# Reading an antibody interface with a Bastillevirus protein

How can an antibody grip a site made largely of loops and short strands, where small nonpolar side chains lie among backbone groups and positive charges? The DUF7349 domain-containing protein from Bastillevirus poses this problem. The structures and binding effects described here may be plausible, but all are computed rather than measured.

Target sequence: MLIGERVAGKVVATVLGQVTFNEKGEAEGLTDEQEQSLAHIGGFTYIAPEVKEEPKQKAAPKSKPKPAPKKGE

Starting antibody Fv: VH: QITLKESGPTLVKPTQTLTLTCTFSGFSLTDLGIAVSWIRQPPGKALEWLASIFGLDKKEYNPSLKSRLTVTKDTSKNQVVLTMTNMDPVDTATYYCARYYYMAFDYWGQGTLVTVSS VL: DIQMTQSPSSLSTSVGDRVTITCRASQDVSYLLAWYQQKPGKAPKLLIYDASKLQSGVASRFSGSGSGTDFTFTISSLQPEDVATYFCQQSLNPPWTFGQGTKLEIK

Co-folded model of the target and the binder:
């Protein structure tokens, strides 16, 4: 689940197109992979869904924003 | 280091089509969070965003100019091309390409002045 | 389209003074606002993003604040090299729109 608390109730233009955030600040209409791909944006937080019983190649961390690789690449 | 540079004609006649190339280095348009954008500035006036092209080949255009604009990319050459049809003297401006990253334009080319006159 | 209006349009003040420039958005843009510096004949340079976050390599005398529709850019102690035009820009939705600019000069 992708959370944007400060953009609750807004439509935000992202690299994936326009993303609607509901009144709780939850992103709508995205797959879990798409939500993870936006988690690096400032003010967005990815919260992993409840446990899925498949072998995992990557763990999705809860509510931990990634450091922004801004201007240093 | 990240750099962008605009190239193309500096003088265009009314009704002609402008073609500008942005050549960049230090990043790739294969990354999901990056776009290359075209922004112009008429002399003494505000900046105007024209178009953006993203790593997944998603394109966004300023609605007021959309019918005149085309943006394309060649990721193997690190190039983005802007085409703007039916040029008019009011389109005289400095044209910039810039990187859009984390919701801001963080690196800019030096700009190229395009003059549209008879 | 979201319109960005800056105030004042020009400002002349002394080295060492505190400078304040404001930007108003015609719609609520939350924190999605950036500030740029542009010197004559040069491209803009990003100073502030997300309303208040300082871009890497930018001097700490520059700061930004605000949310929603009203934003403030501050230079805590003006330096000679800060003579430039300053622009705000909203990044909520396209078209990405810029303020008309504030020209800053030293007396």
């Amino acid at each position: 689940m992708l959370i944007g608390e400060r953009v609750a109730g807004k439509v935000v233009a992202t690299v994936l197109g326009q993303v609607t955030f509901n009144e709780k600040g939850e992103a709508e209409g995205l797959t879990d992979e798409q939500e993870q791909s936006l988690a690096h944006i400032g003010g967005f937080t990815y919260i992993a869904p409840e446990v899925k019983e498949e072998p995992k190649q990557k763990a999705a961390p809860k509510s931990k924003p990634k450091p922004a690789p801004k201007k240093g690449e | 280091q990240i750099t962008l540079k605009e190239s193309g004609p500096t003088l265009v006649k009314p009704t002609q089509t402008l073609t500008l190339t942005c050549t960049f280095s230090g990043f790739s348009l294969t990354d999901l969070g990056i776009a290359v954008s075209w922004i112009r500035q008429p002399p003494g006036k505000a900046l105007e965003w024209l178009a953006s092209i993203f790593g997944l080949d998603k394109k966004e255009y300023n609605p007021s100019l959309k019918s005149r604009l085309t943006v394309t990319k060649d990721t193997s050459k690190n190039q983005v091309v802007l085409t703007m049809t039916n040029m008019d003297p009011v389109d005289t401006a400095t044209y910039y390409c810039a990187r859009y990253y984390y919701m801001a334009f963080d690196y800019w080319g030096q700009g190229t002045l395009v003059t549209v006159s008879s | 389209d979201i319109q960005m209006t800056q105030s004042p349009s020009s400002l002349s003040t002394s080295v060492g003074d505190r400078v304040t420039i404001t930007c108003r958005a015609s719609q609520d843009v939350s924190y999605l606002l950036a500030w740029y510096q542009q010197k004559p004949g040069k491209a803009p340079k990003l100073l502030i993003y997300d309303a208040s976050k300082l871009q890497s390599g930018v001097a700490s005398r520059f700061s930004g604040s605000g949310s929603g529709t009203d934003f403030t850019f501050t230079i805590s102690s003006l330096q000679p090299e800060d003579v430039a035009t300053y622009f705000c820009q909203q990044s909520l939705n396209p078209p990405w729109t810029f303020g008309q600019g504030t020209k800053l000069e030293i007396k």

Numbering is sequential along each chain. Antibody residues are marked heavy or light.

## Trial 1: heavy Y102N, light P94F

What happens when CDR-H3 loses an aromatic ring and CDR-L3 gains one?

Computed binding goes up sharply from the start, making this the running best. Heavy N102 keeps tyrosine's contact with target H40 and adds a hydrogen bond to the target G42 backbone. Light F94 reaches beyond proline's partner, target A13, to G17 and Q18. A compact amide and a broad ring plausibly suit these surfaces, but neither mutation is tested alone.

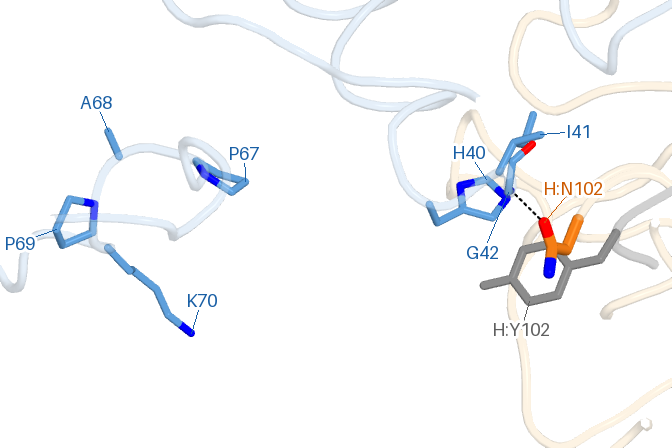
Heavy Y102N near target H40, I41 and G42, with the old side chain gray, the new one orange and target residues blue. These views use one predicted model apiece and draw its polar contacts as dashes; the description keeps to bonds found in a majority of the models.

## Trial 2: heavy G33Y, light Y31E

How does adding a CDR-H1 tyrosine while replacing one in CDR-L1 play out?

Computed binding goes down. Heavy Y33 rests against target H40, which glycine only grazed. Light E31 merely brushes target R6, giving up tyrosine's packing against R6, G42 and G43 and its hydrogen bond to the G42 backbone. Glutamate probably covers this glycine-rich surface less well than a flat ring.

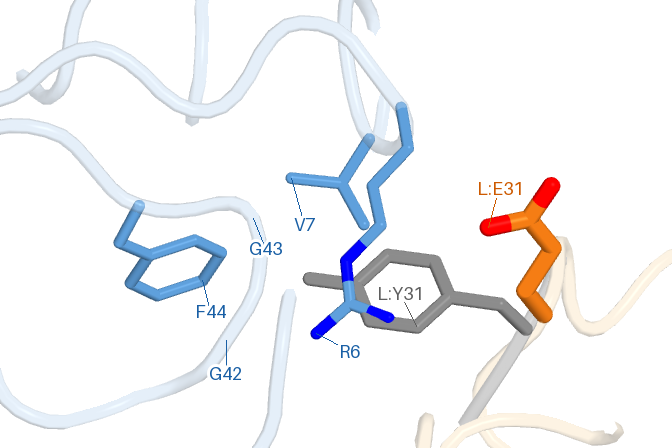
Light Y31E beside target R6, G42 and G43.

## Trial 3: heavy K58Y

What does tyrosine do in place of this CDR-H2 lysine?

It leaves computed binding about level, so lysine stays. Both lie against target L16 and G17, suggesting that nonpolar surface matters more here than charge.

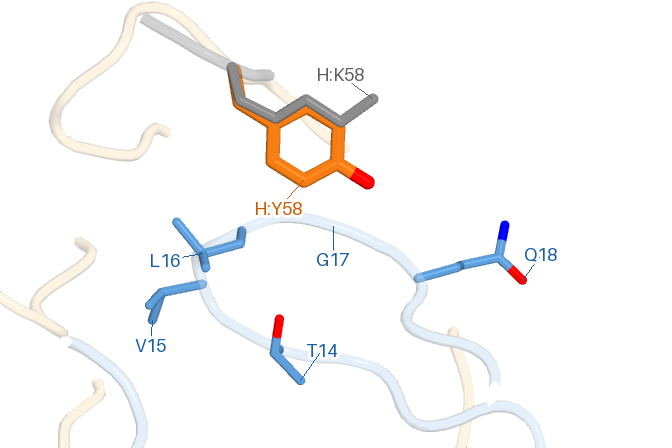
Heavy K58Y beside target L16 and G17.

## Trial 4: heavy F54Y, light S91I

What follows from adding a hydroxyl in CDR-H2 and a branched side chain in CDR-L3?

The pair lowers computed binding. Either ring at heavy 54 meets target V15, and light 91 still only skims target A13. Nearby, light L92 loses target V12 and light F94 loses target G17. The hydroxyl may suit its nonpolar surroundings poorly, or isoleucine may disturb CDR-L3.

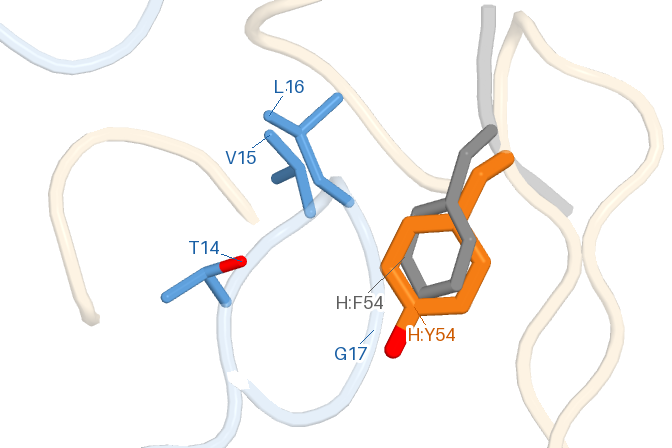
Heavy F54Y near target V15 and L16.

## Trial 5: light S30Y, light Y31A

What if the CDR-L1 tyrosine moves back one position?

Computed binding falls steeply. In the running best, light S30 and Y31 hydrogen-bond to the target backbone at R6 and G42, respectively. The variant cannot be placed reliably, so loss of these anchors is only a possible explanation.

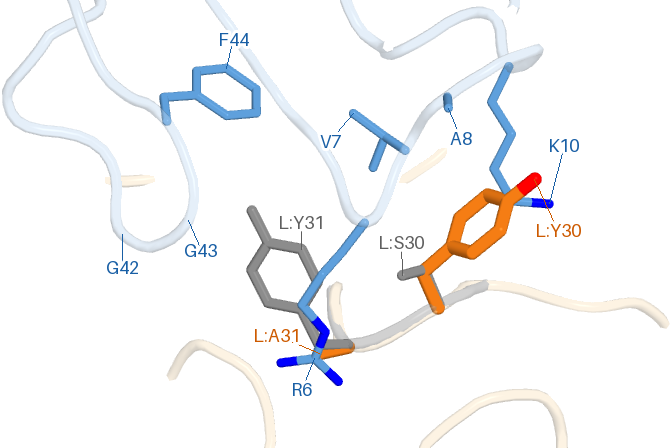
Light S30Y and Y31A, laid onto the earlier design's pose, near target R6, G42 and G43.

## Trial 6: heavy Y101L

How does leucine compare with tyrosine at this CDR-H3 position?

Computed binding holds steady, and tyrosine is retained. Leucine hardly reaches target H40, where the ring was packed, and heavy N102 loses that contact too. This packing seems dispensable here.

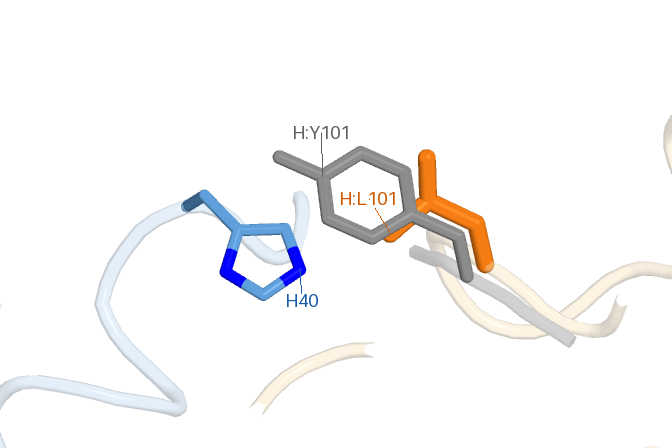
Heavy Y101L beside target H40.

## Trial 7: light D28S, light S30W

What comes of removing a charge and adding bulk in CDR-L1?

There is a large drop in computed binding. The mutations replace light D28, which forms a salt bridge with target K10, and light S30, which bonds to the target R6 backbone. The new contacts are uncertain, as no dependable pose emerges. Together with trial 5, this hints that light 30 has little room for a ring.

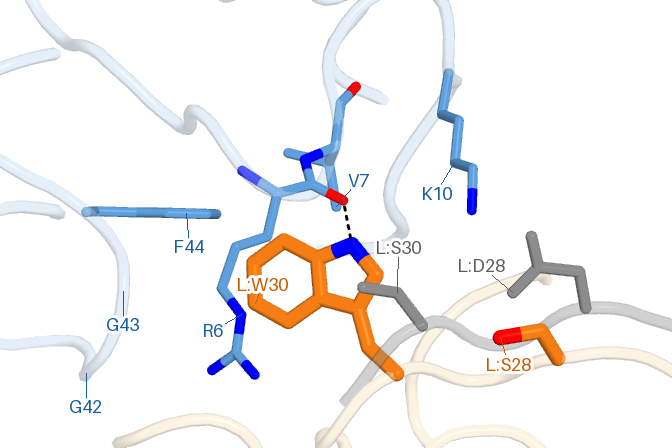
Light D28S and S30W near target R6 and K10.

## Trial 8: light W96I

What is the effect of trading the CDR-L3 tryptophan for isoleucine?

Computed binding is essentially unchanged, and the running best stands. Tryptophan's contact with target A13 disappears, while heavy F54 picks up target L16 and G17. Such adjustments may offset the loss.

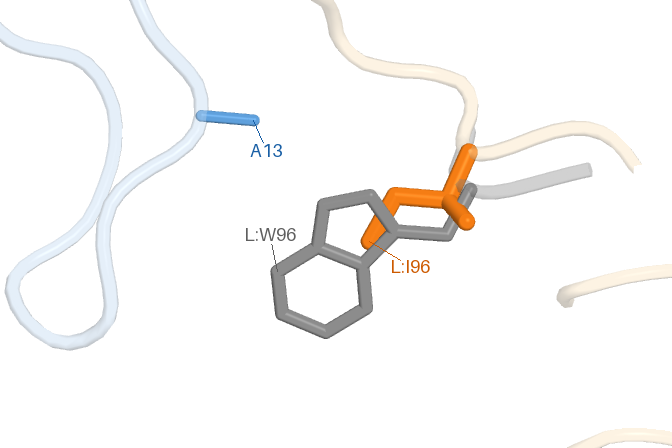
Light W96I beside target A13.

## Trial 9: heavy G33S, light N93S

How do serines fare in CDR-H1 and CDR-L3?

They raise computed binding, and both carry forward. Where glycine made only glancing contacts, heavy S33 hydrogen-bonds to the backbone of target S37, in a helix. Light S93 gives up asparagine's bond to the target V11 backbone. The new bond may outweigh the lost one, though the mutations' contributions cannot be separated.

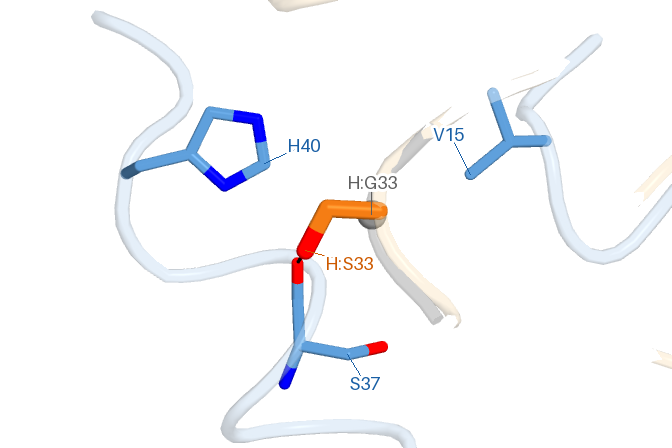
Heavy G33S near target V15, S37 and H40.

## Trial 10: heavy S33N, heavy F54Y

What results from asparagine in CDR-H1 alongside tyrosine in CDR-H2?

Computed binding declines. Heavy N33 trades serine's bond to target S37 for packing against target H40, while heavy 54 stays on target V15. The amide may be too long to reproduce serine's geometry, and the tyrosine could also contribute.

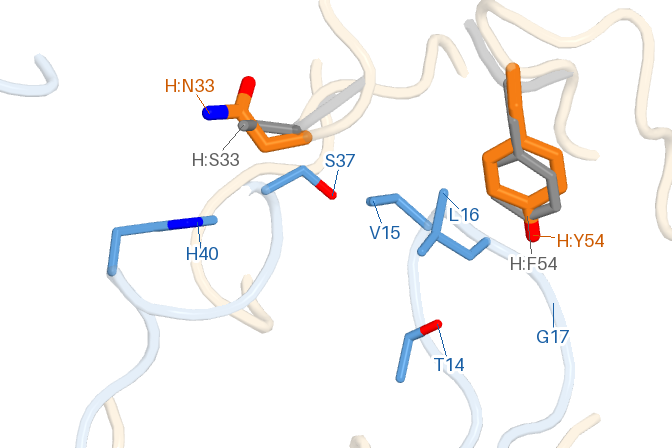
Heavy S33N and F54Y near target V15, S37 and H40, with the old binder laid onto the new pose.

## Trial 11: heavy S33N, heavy N102I

And if that asparagine is paired with isoleucine in CDR-H3?

This combination also sends computed binding down. Heavy N33 again swaps the target S37 bond for contact with H40. Heavy I102 touches target H40 as asparagine did, but offers no polar group. The recurring loss of the bond is a plausible cause.

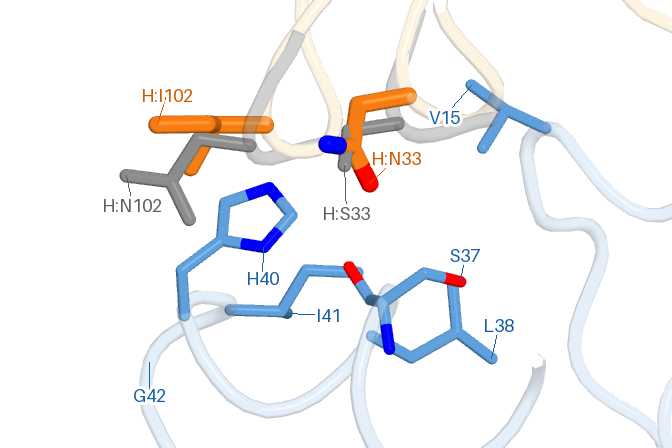
Heavy S33N and N102I near target S37, H40 and G42.

## Trial 12: heavy L56S

What happens when a CDR-H2 leucine shrinks to serine?

Computed binding rises, and the mutation joins the running best. Leucine lightly brushed target L16 and Q34, and serine is similarly peripheral to target V15 and L16. These contacts do not explain the gain.

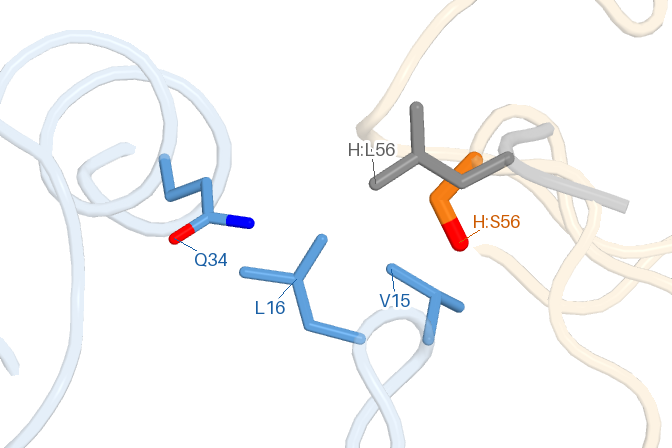
Heavy L56S near target V15, L16 and Q34.

## Trial 13: heavy F54Y, heavy N102Q

How do slightly longer side chains in CDR-H2 and CDR-H3 compare?

They bring computed binding down. Heavy Y54 keeps phenylalanine's contact with target V15 but loses L16, while heavy 102 remains against target H40. Every variant containing heavy F54Y fares worse, which suggests an unwelcome hydroxyl, although that mutation never appears alone.

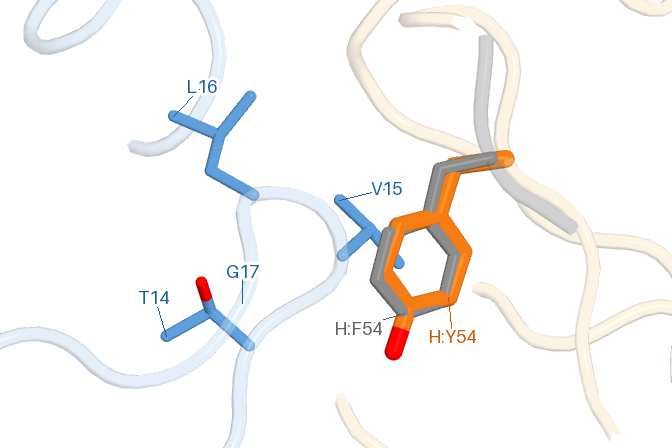
Heavy F54Y beside target V15, L16 and G17.

## Trial 14: heavy Y101H, light L32V

What do histidine in CDR-H3 and valine in CDR-L1 do together?

Computed binding goes far down. Heavy H101 preserves the packing on target H40 and even adds a hydrogen bond to it. However, light V32 loses leucine's faint contacts with target V7 and V12, and heavy S33 loses its bond to target S37. Those losses may outweigh the addition.

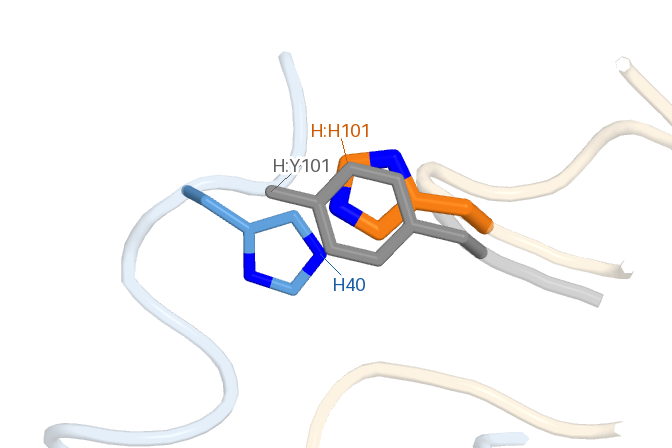
Heavy Y101H beside target H40.

## Trial 15: heavy Y101N, heavy M103R

What if CDR-H3 becomes more polar?

A steep fall in computed binding follows. Heavy N101 lets go of target H40, and heavy R103 exchanges methionine's packing on target I41 for a bond to the H40 backbone. Heavy S33 again loses its bond. Placing a charge beside nonpolar target I41 may be costly.

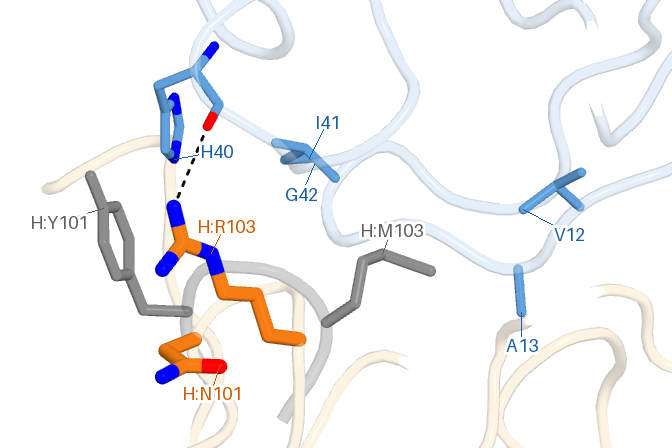
Heavy Y101N and M103R near target H40 and I41.

## Trial 16: heavy M103Y, light D50N

What comes of an extra ring in CDR-H3 and a neutral amide in CDR-L2?

Computed binding drops sharply. Heavy Y103 extends methionine's contact with target I41 to V12 and F44, while light 50 still only grazes target G42. Heavy N102 regains its bond to target G42 but leaves H40, and heavy S33 loses its bond to target S37. The ring may displace neighboring loops, or the lost charge may matter.

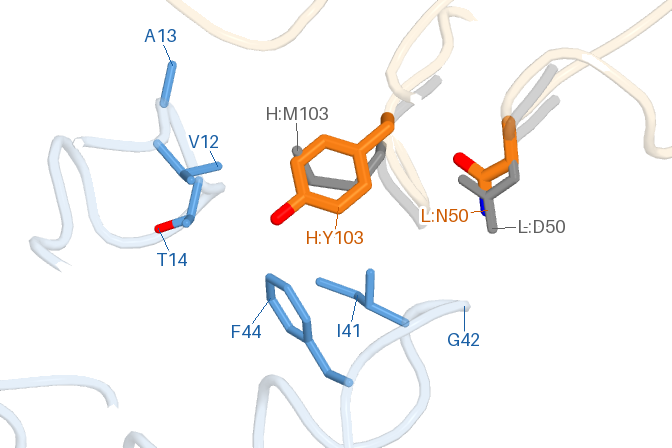
Heavy M103Y and light D50N near target V12, I41, G42 and F44.

## The overall best

The trial 12 design ranks highest, with computed binding far above the start and a confidently predicted interface. It carries heavy G33S, L56S and Y102N, plus light N93S and P94F.

Final sequence: VH: QITLKESGPTLVKPTQTLTLTCTFSGFSLTDLSIAVSWIRQPPGKALEWLASIFGSDKKEYNPSLKSRLTVTKDTSKNQVVLTMTNMDPVDTATYYCARYYNMAFDYWGQGTLVTVSS VL: DIQMTQSPSSLSTSVGDRVTITCRASQDVSYLLAWYQQKPGKAPKLLIYDASKLQSGVASRFSGSGSGTDFTFTISSLQPEDVATYFCQQSLSFPWTFGQGTKLEIK

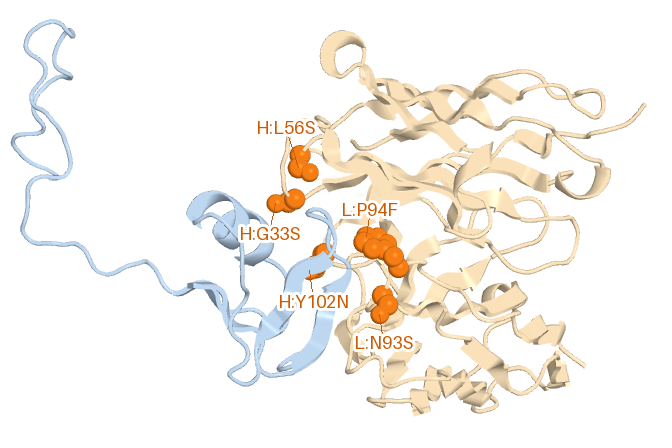
The whole final complex, with the target pale blue, the binder pale orange and side chains that differ from the start as orange spheres.

## What this target wants from a binder

The predictions favor compact polar side chains that reach the target backbone: heavy S33 at target S37 and light S30 at target R6. Light Y31 combines a ring with a bond to target G42, and light D28 supplies a negative charge for target K10.

The favored designs cover the target's V12 to Q18 stretch with nonpolar groups, notably heavy F54, light F94 and light L92, whose backbone also pairs with target A13. Heavy M103 covers target I41, while heavy Y101 and the small amide of heavy N102 meet target H40. Serine is preferred to leucine at heavy 56. Heavy K58Y, heavy Y101L and light W96I are each tolerated.

With the caution that the evidence comes from paired mutations, the predictions argue against rings at light 30, removing the ring at light 31, tyrosine at heavy 54, residues larger than serine at heavy 33, histidine or asparagine at heavy 101, and arginine or tyrosine at heavy 103. They favor judging each new contact alongside whatever the rest of the interface gives up.